A tryptophan on a beta strand lies at the heart of this site, with an arginine two residues along and a helix packed against the same sheet. The target is the cystatin domain of a cystatin from the snake Pseudonaja textilis, and the binder is an antibody Fv. All structures and outcomes here are computed: they come from a prediction model, with no assay behind them.

Target sequence: GGLSPRSVTDPDVQKAAEFAVQEYNSLSTNAYYYKQLRIVEAQSQVVAGAKYYLTMELMKTKCAKATGKPKVYKEIQNCELPPKAQQEKLTCHFQVWSRPW

Starting design: VH: QVQLVQSGAEVKKPGSSVKVSCKASGGTLSNSEVSWVRQAPGQGLEWMGGIVTISGVANYAQKFQGRVTITADESTSTAYMELSSLRSEDTAVYYCARDGGERFSISNALAVWGQGTLVTVSS VL: AIRMTQSPSSVSASVGDRVTITCRASQGDFFNVAWYQQKPGRAPKLLISTISNLQSGVPSRFSGGGSGRGFTLTISSLQLEDFATYYCQQDYGITKTFGQGTKVEIK

Computed backbone of the complex, before any changes:
């Protein structure tokens, strides 16, 4: 049937979240990278491959995108956050579908 | 190259049901999610639900939960949407639409659309 | 339920004008936005699949952008064939939510 809850620590969930962060930053036109703070909720469906429904909190970092080659997930996660008074979280809902080809 | 071809227009009485078909030609519905989206005259687009055709897993918009049933027949590459307990407010064009089939995506935008099926509910 | 609000609801413009349409969620922060074009009597056509990802065959005068709660579709130089209604859409968990539409009319 429907959606199955998934542990946010599941390696496959973590890999899906990593993909979502990289794709979001690649497509977003904001001048700064947004890093993952946490996975709020994860669900999946066994379909053609796996389809993950991720609710994630992201945060704008001090890393500007214009400073060289694109950053990969690990580099984005190492970015410093602005002072707490300037922090604004985004709650993002991703559908990550990894299909067999 | 994939085209979605829907069944023809229907006129229905209040309280009855309608079942609209959506057949893929020039390709397959395997490895894709088919959504049903309706549009009442002069109104915007409204998502009703969708189905991953190979698994048969369907999800529904809360507004239509209990009245809509979405199914698929993988062997014929056809998806179906059945809406029950019809009211005059259900008069609309009903579209099927399929995602783009990307190997990896963070959303499933509706890349391929059927031509639409007008369903008129009149007393 | 989460609603998507487009601004403006309609715009009257001339060939060659720059047109910008904005899409915002009613609550919560948000993520990816798709944009569709619909002409009268026809099915919608996907223009942009995720924020700025232009679909194959869509003219380069169309562009998308944004972050956070505000997303835009821009037509840099409006052509005669661009007069249509435009919808944004995004996913919330399993559901898809469309904006109310923006009608772009010839002046």
């Amino acid at each position: 049937g429907g959606l199955s809850p998934r542990s946010v620590t599941d390696p496959d969930v973590q890999k899906a979240a990593e993909f979502a962060v990289q794709e979001y930053n690649s497509l977003s036109t904001n001048a700064y990278y947004y890093k993952q703070l946490r996975i709020v909720e994860a669900q999946s469906q066994v379909v053609a491959g796996a389809k993950y429904y991720l609710t994630m909190e992201l945060m704008k970092t001090k890393c500007a995108k214009a400073t060289g080659k694109p950053k990969v997930y690990k580099e984005i996660q190492n970015c410093e956050l602005p002072p707490k008074a300037q922090q604004e979280k985004l709650t993002c809902h991703f559908q990550v579908w990894s299909r067999p080809w | 190259q994939v085209q979605l071809v829907q069944s023809g227009a229907e006129v229905k009485k209040p309280g009855s049901s309608v079942k609209v078909s959506c057949k893929a030609s020039g390709g397959t519905l395997s490895n894709s999610e088919v959504s049903w989206v309706r549009q009442a005259p002069g109104q915007g687009l409204e998502w009703m639900g969708g189905i991953v055709t190979i698994s048969g897993v369907a999800n529904y918009a809360q507004k239509f939960q209990g009245r809509v049933t979405i199914t698929a027949d993988e062997s014929t590459s056809t998806a179906y949407m059945e809406l029950s307990s019809l009211r005059s407010e259900d008069t609309a064009v009903y579209y099927c639409a399929r995602d783009g089939g990307e190997r990896f995506s963070i959303s499933n935008a509706l890349a391929v659309w059927g031509q639409g099926t007008l369903v008129t509910v009149s007393s | 339920a989460i609603r998507m609000t487009q601004s403006p609801s309609s715009v009257s413009a001339s060939v060659g004008d720059r047109v910008t349409i904005t899409c915002r969620a009613s609550q919560g922060d948000f993520f990816n936005v798709a944009w569709y074009q619909q002409k009268p009597g026809r099915a919608p056509k996907l223009l942009i699949s995720t924020i700025s990802n232009l679909q194959s065959g869509v003219p380069s005068r169309f562009s998308g952008g944004g972050s956070g709660r505000g997303f835009t579709l821009t037509i840099s130089s409006l052509q005669l064939e661009d007069f249509a209604t435009y919808y944004c859409q995004q996913d919330y968990g399993i559901t898809k939510t469309f904006g109310q539409g923006t009608k772009v009319e010839i002046k």

The prefixes H: and L: mark the antibody's heavy and light chains, and residues without a prefix belong to the target. Numbering is sequential along each chain and follows no antibody scheme.

At the start, CDR-H3 pairs backbone to backbone with Q95, W97 and R99, while H:F104 and H:I106 reach the helix at F19. H:E33, H:V52 and H:N108 surround the tryptophan, W97, and CDR-H2 covers V47 and A48. The light chain spans the helix end around L27 and the strand around H93. Each round modifies the best design so far, called the reference, and is compared with it.

Round 1 combines H:I54V in CDR-H2 with L:I94R in CDR-L3, and predicted affinity stays about level. The smaller valine still touches A48 and adds V47. The arginine lies against L3 and Y53 as the isoleucine did, presumably using its aliphatic stem, and forms no salt bridge. A few contacts slip elsewhere, and the starting design remains the reference.

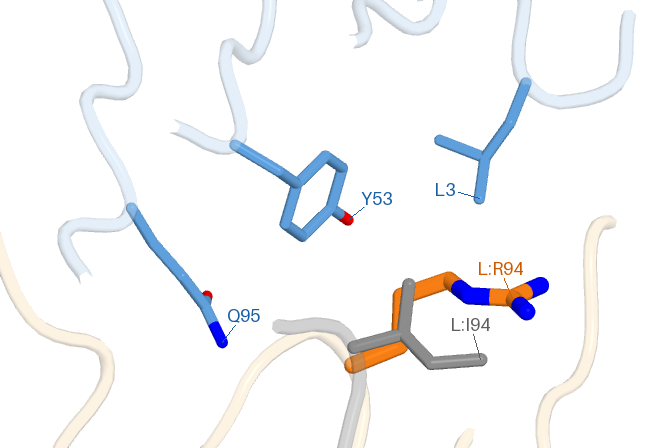
L:I94R near L3, Y53 and Q95, with the old side chain gray, the new one orange and target residues blue. Throughout, dashed lines are the polar contacts of just the one model drawn; the description keeps to bonds found in a majority of the models.

Round 2 tries L:G93L in CDR-L3, which is predicted to be tolerated, without gain. The backbone hydrogen bond to Q95 survives, but the leucine finds no packing partner, while H:I106 loses F94 and L:D29 loses L90. The replacement is not kept.

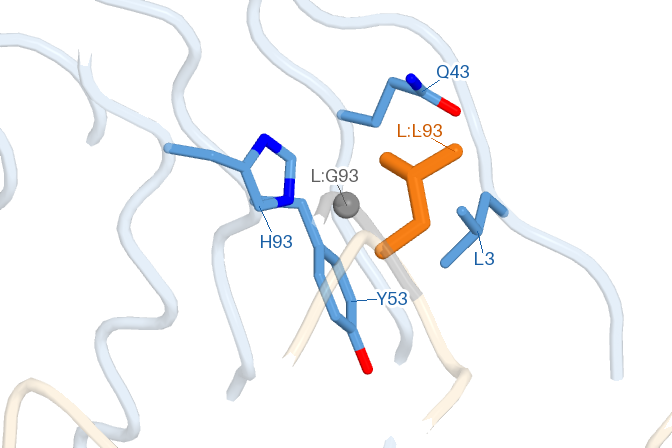
L:G93L with L3, Q43, Y53 and H93.

In round 3 the same glycine becomes arginine, L:G93R, and predicted binding hardly changes. The Q95 bond holds and a salt bridge forms with E41, while L:F31 loses C92. A charge pair at the rim may gain little over contact with water. The reference stands.

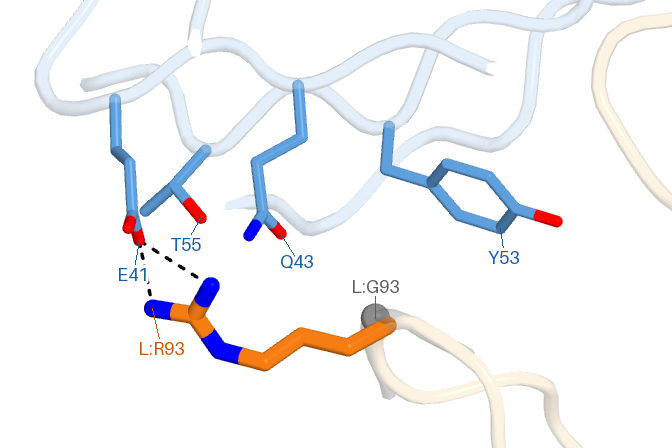
L:G93R with E41, Q43, Y53 and T55.

Round 4 makes H:D99K at the base of CDR-H3, and predicted affinity falls sharply. The aspartate forms a salt bridge with R99; with lysine, the model cannot place the antibody reliably. Turning an attraction into a repulsion is the likely cause, though there are no dependable new contacts to confirm it. The aspartate stays.

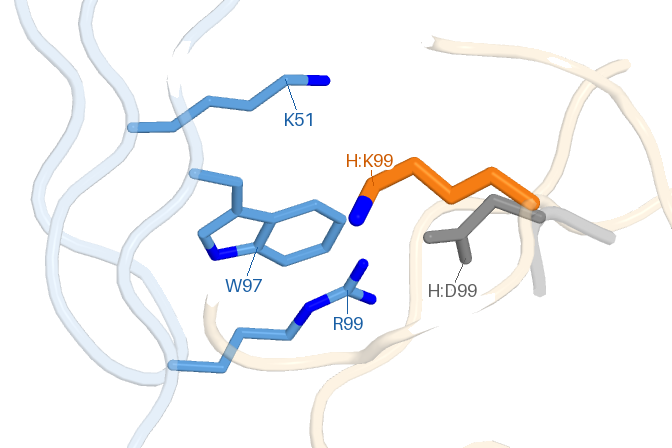
H:D99K, laid onto the earlier design's pose, with K51, W97 and R99.

Round 5 brings together H:E33F in CDR-H1, H:S55D in CDR-H2 and L:I94F, and the set is predicted to strengthen binding greatly. H:F33 gives up the glutamate's salt bridge with K51 but still packs against W97. L:F94 leaves L3 and Y53 for Q45, V47, K51 and W97, so the tryptophan now has an aromatic neighbour from each chain. H:D55 keeps V47 and adds a hydrogen bond to the A48 backbone.

Better burial of the patch around V47 and W97 plausibly outweighs the lost salt bridge and the loss of two CDR-H3 backbone bonds to Q95, although no single replacement can be credited. This design becomes the reference.

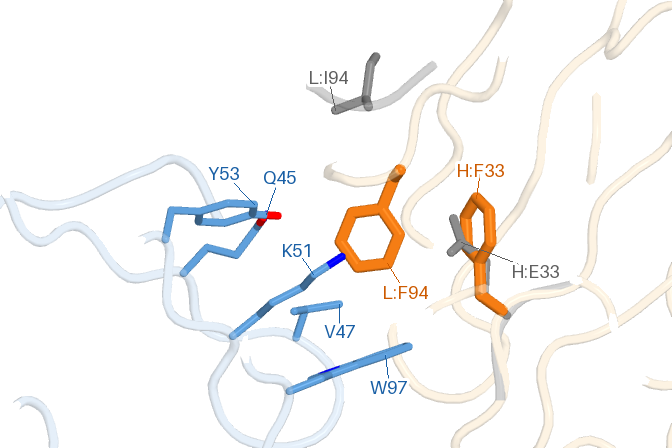
L:I94F and H:E33F with Q45, V47, K51, Y53 and W97, the old binder laid onto the new pose.

Round 6 applies H:R103E in CDR-H3, L:F30Y in CDR-L1 and L:G93L, a combination predicted to be severely damaging. H:E103 keeps the backbone bond to R99 but trades W101 for P100. L:Y30 spreads from H93 onto Y53, F94 and Q95. L:L93 meets L3 and Y53, losing the backbone bonds that glycine now makes to K51 and Q95, and L:D29 lets go of T91 and H93.

The leucine tolerated in round 2 may fit less well beside L:F94, but either of the other replacements could contribute. None is kept.

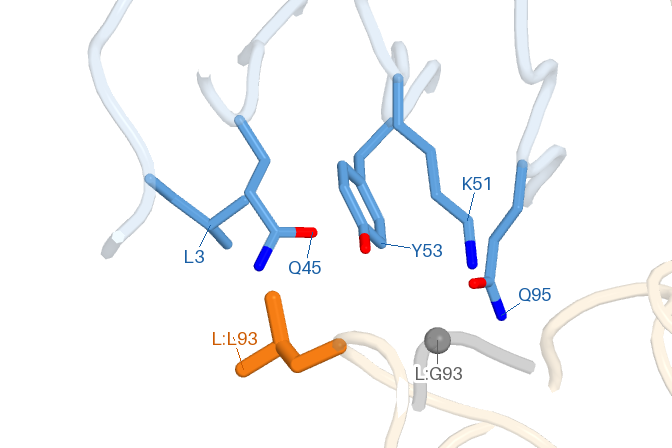
L:G93L with L3, Q45, K51, Y53 and Q95.

With H:F104W in CDR-H3 and L:N53R in CDR-L2, round 7 sees predicted affinity rise. The larger indole retains F19, V96 and S98 and extends to A16, covering more of the seam between helix and sheet. L:R53 keeps the asparagine's contact with L27 and adds a salt bridge to E23 on the helix. Either change could help, and both enter the new reference.

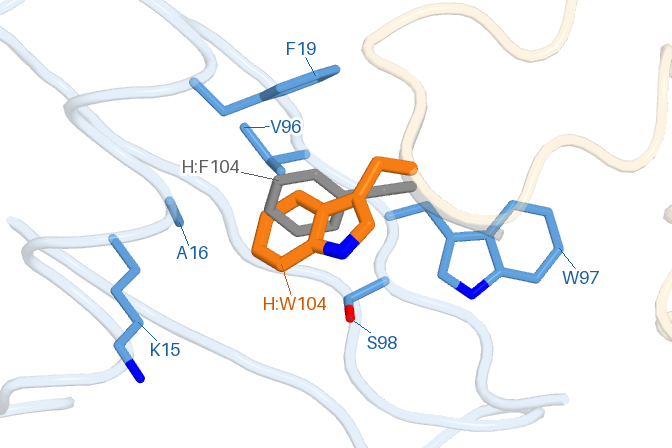
H:F104W with K15, A16, F19, V96, W97 and S98.

Round 8 tests L:R53L alone, and it is predicted to weaken binding. Leucine still touches L27 but cannot pair with E23. Since asparagine, arginine and leucine all reach L27, the charge appears to be what sets arginine apart. It stays in the reference.

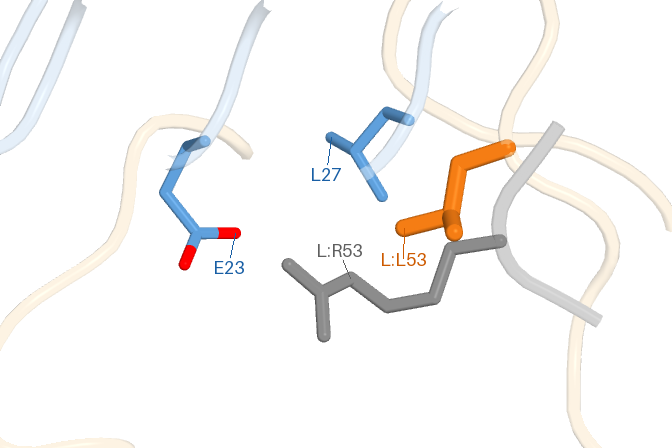
L:R53L with E23 and L27.

Round 9 introduces H:D55N, L:D29P in CDR-L1 and L:Y92M in CDR-L3, and predicted affinity falls. H:N55 only grazes the stretch from V46 to A48 and lacks the aspartate's hydrogen bond. L:P29 has no lasting contact where aspartate touched T91 and paired with the H93 backbone; proline, notably, has no amide hydrogen to donate. L:M92 keeps Q95 but loses Y53 and H93. All three shed contacts, so the cost cannot be assigned to one, and the set is dropped.

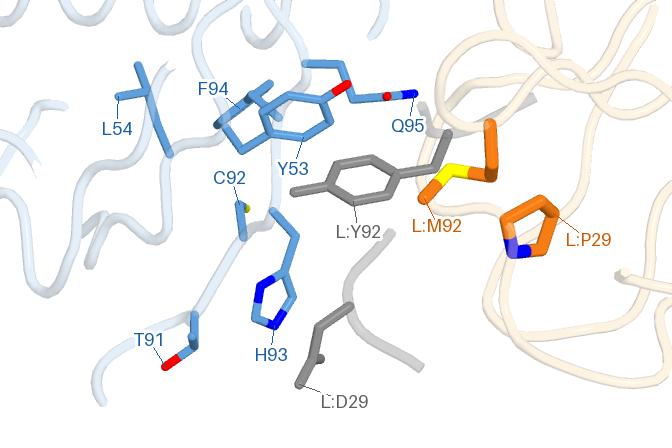
L:Y92M and L:D29P with Y53, T91, H93 and Q95.

The replacements in round 10 are L:F30R, L:T50P in CDR-L2 and L:G93V, together predicted to weaken binding greatly. L:R30 merely brushes H93, where phenylalanine packed, while L:P50 still meets L27. L:V93 touches Y53 but forfeits the backbone bonds to K51 and Q95, and L:D29 again loses T91 and H93. The echo of round 6 suggests, without isolating the effect, that a side chain at L:93 unsettles this arrangement of the light-chain loops. The reference is unchanged.

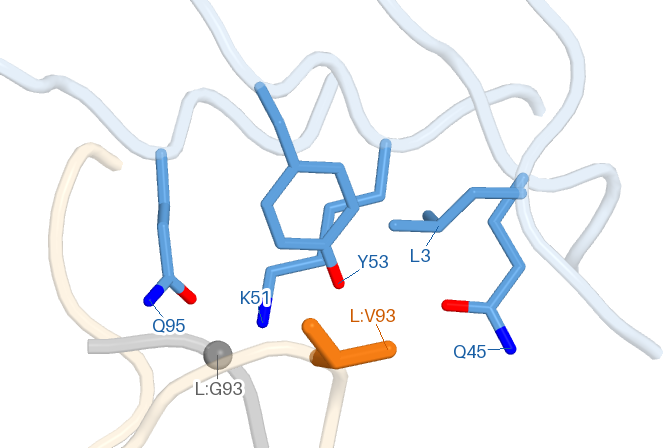
L:G93V with L3, Q45, K51, Y53 and Q95.

Round 11 shortens a CDR-L2 residue with L:I51V, which is predicted to be advantageous. In the current pose neither isoleucine nor valine holds a consistent contact with the target. L:F31 gains S28 and loses F94, and H:S105 loses a hydrogen bond to R99. These shifts do not explain the improvement, which may be indirect. The valine is carried forward in the new reference.

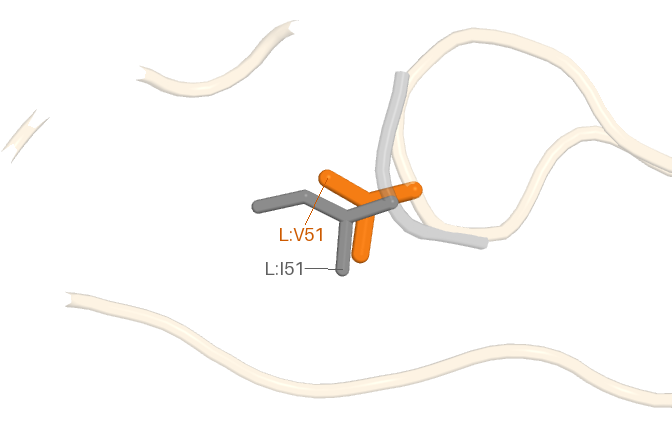
L:I51V, with no target residue close enough to be drawn.

Round 12 places charged residues at three positions, H:D55E, L:F31K and L:F94D, and predicted affinity drops steeply. No trustworthy pose emerges, so only the old contacts offer clues. L:F31 rests on Y24, L27 and S28, and L:F94 on V47, K51 and W97, largely nonpolar surfaces where burying a charge is probably costly. Glutamate may also be too long for the bond to A48. All three are discarded.

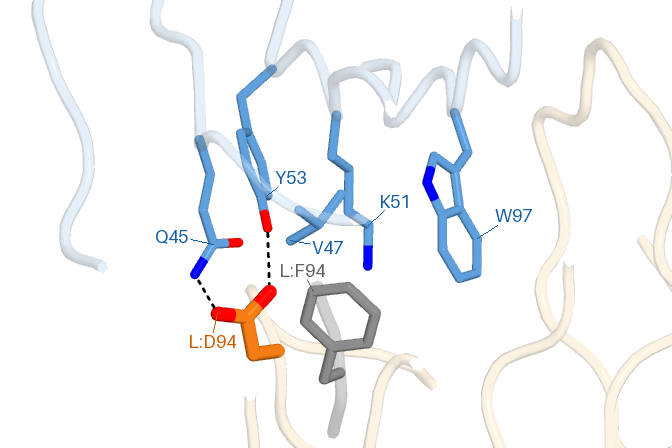
L:F94D with Q45, V47, K51, Y53 and W97.

In round 13, H:D99L is predicted to be strongly damaging. Leucine packs against W97, but the salt bridge with R99 is gone. H:G100 picks up a backbone bond to R99 as H:N31 loses one, and CDR-H2 loosens at V47 and W97. Both a positive and a neutral residue have now fared far worse here, which points to a need for the acid itself. H:D99 is retained.

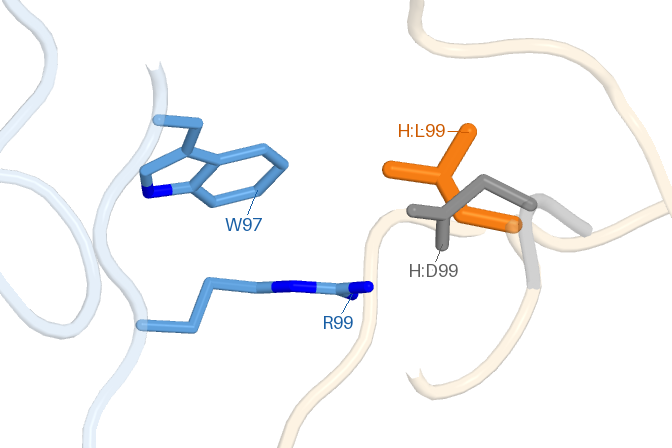
H:D99L with W97 and R99.

Round 14 pairs H:F33K with H:S105L in CDR-H3, and predicted binding is much weaker. Lysine still lies against W97, and leucine keeps the serine's backbone bond to that residue while adding side-chain packing. CDR-H2, however, shifts from V47 toward A48 and W101, and H:N31 loses its bond to R99. A positive charge near K51 or crowding beside W97 could be responsible. Neither replacement is adopted.

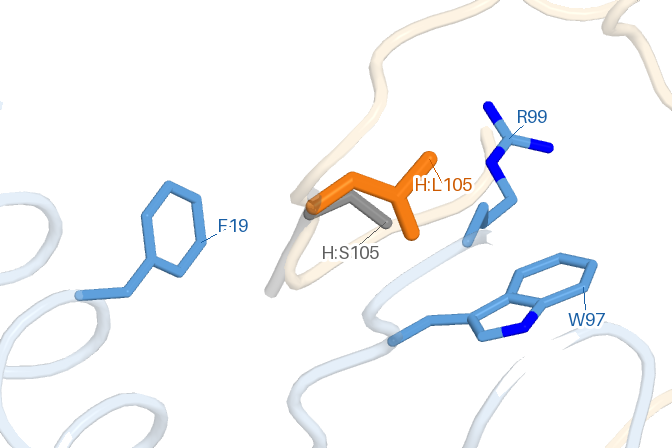
H:S105L with F19, W97 and R99.

Round 15 changes CDR-H1 with H:N31W and H:F33M, a pair predicted to be tolerated, with no clear benefit. H:W31 keeps the backbone bond to R99 and swaps a hydrogen bond to P100 for packing on A48, P100 and W101. Methionine takes over the contact with W97, hinting that H:33 need not be aromatic, although the two effects could be cancelling. The reference stays.

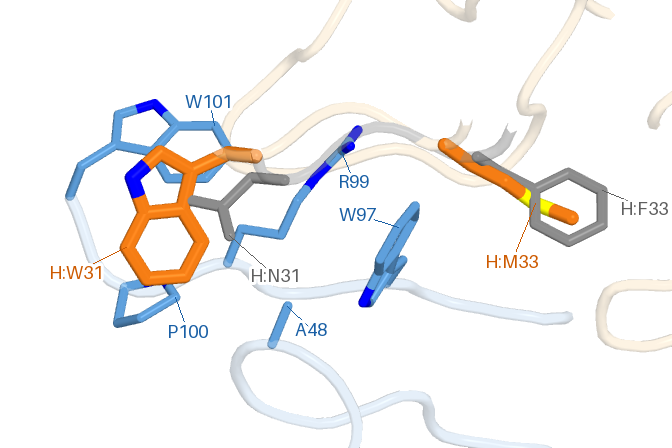
H:N31W and H:F33M with A48, W97, R99, P100 and W101.

Round 16 makes L:F30Y on its own, and predicted affinity is essentially unchanged. Either ring packs against H93, and the hydroxyl adds no contact. This makes the tyrosine an unlikely sole cause of the loss in round 6. Phenylalanine remains.

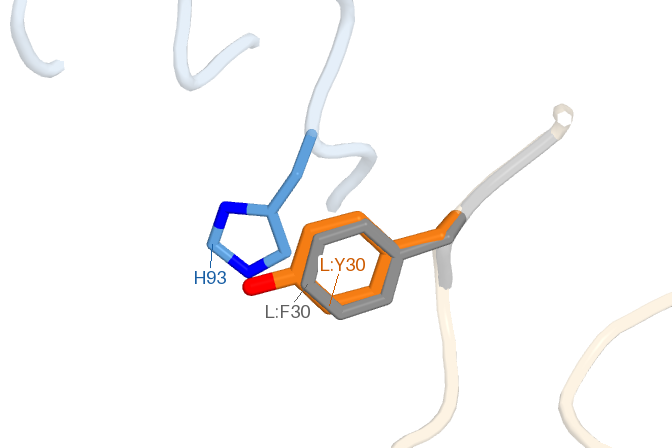
L:F30Y with H93.

The best design overall is the reference from round 11, carrying H:E33F, H:S55D, H:F104W, L:I51V, L:N53R and L:I94F. Its interface is modelled with confidence, and it is predicted to bind far more strongly than the starting design.

Final design: VH: QVQLVQSGAEVKKPGSSVKVSCKASGGTLSNSFVSWVRQAPGQGLEWMGGIVTIDGVANYAQKFQGRVTITADESTSTAYMELSSLRSEDTAVYYCARDGGERWSISNALAVWGQGTLVTVSS VL: AIRMTQSPSSVSASVGDRVTITCRASQGDFFNVAWYQQKPGRAPKLLISTVSRLQSGVPSRFSGGGSGRGFTLTISSLQLEDFATYYCQQDYGFTKTFGQGTKVEIK

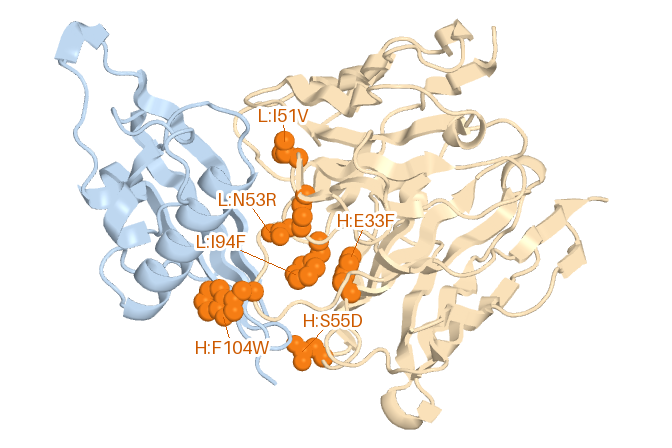
The whole final complex, with the target pale blue, the binder pale orange and side chains that differ from the start as orange spheres.

The predictions favor a binder that pairs with the backbone at W97 and R99 and covers the nearby surface with nonpolar side chains. That means phenylalanine, or perhaps methionine, at H:33 against W97, phenylalanine at L:94 over V47 and W97, tryptophan at H:104 against F19, and a ring at L:31 on Y24 and L27. H:D55 adds a hydrogen bond to the A48 backbone. Support for these choices comes from combined replacements.

The clearest single-position evidence favors two charge pairs, aspartate at H:99 for R99 and arginine at L:53 for E23, along with valine at L:51, whose role is unexplained. Extra reach at the rim, toward E41 or P100, brings no evident predicted gain.

The predictions argue most firmly against removing either charge pair. More tentatively, they disfavor lysine at H:33 or L:31, an acid at L:94, proline at L:29, and bulk at H:105 or, once L:F94 is in place, at L:93, where serine and glycine already make the backbone bonds.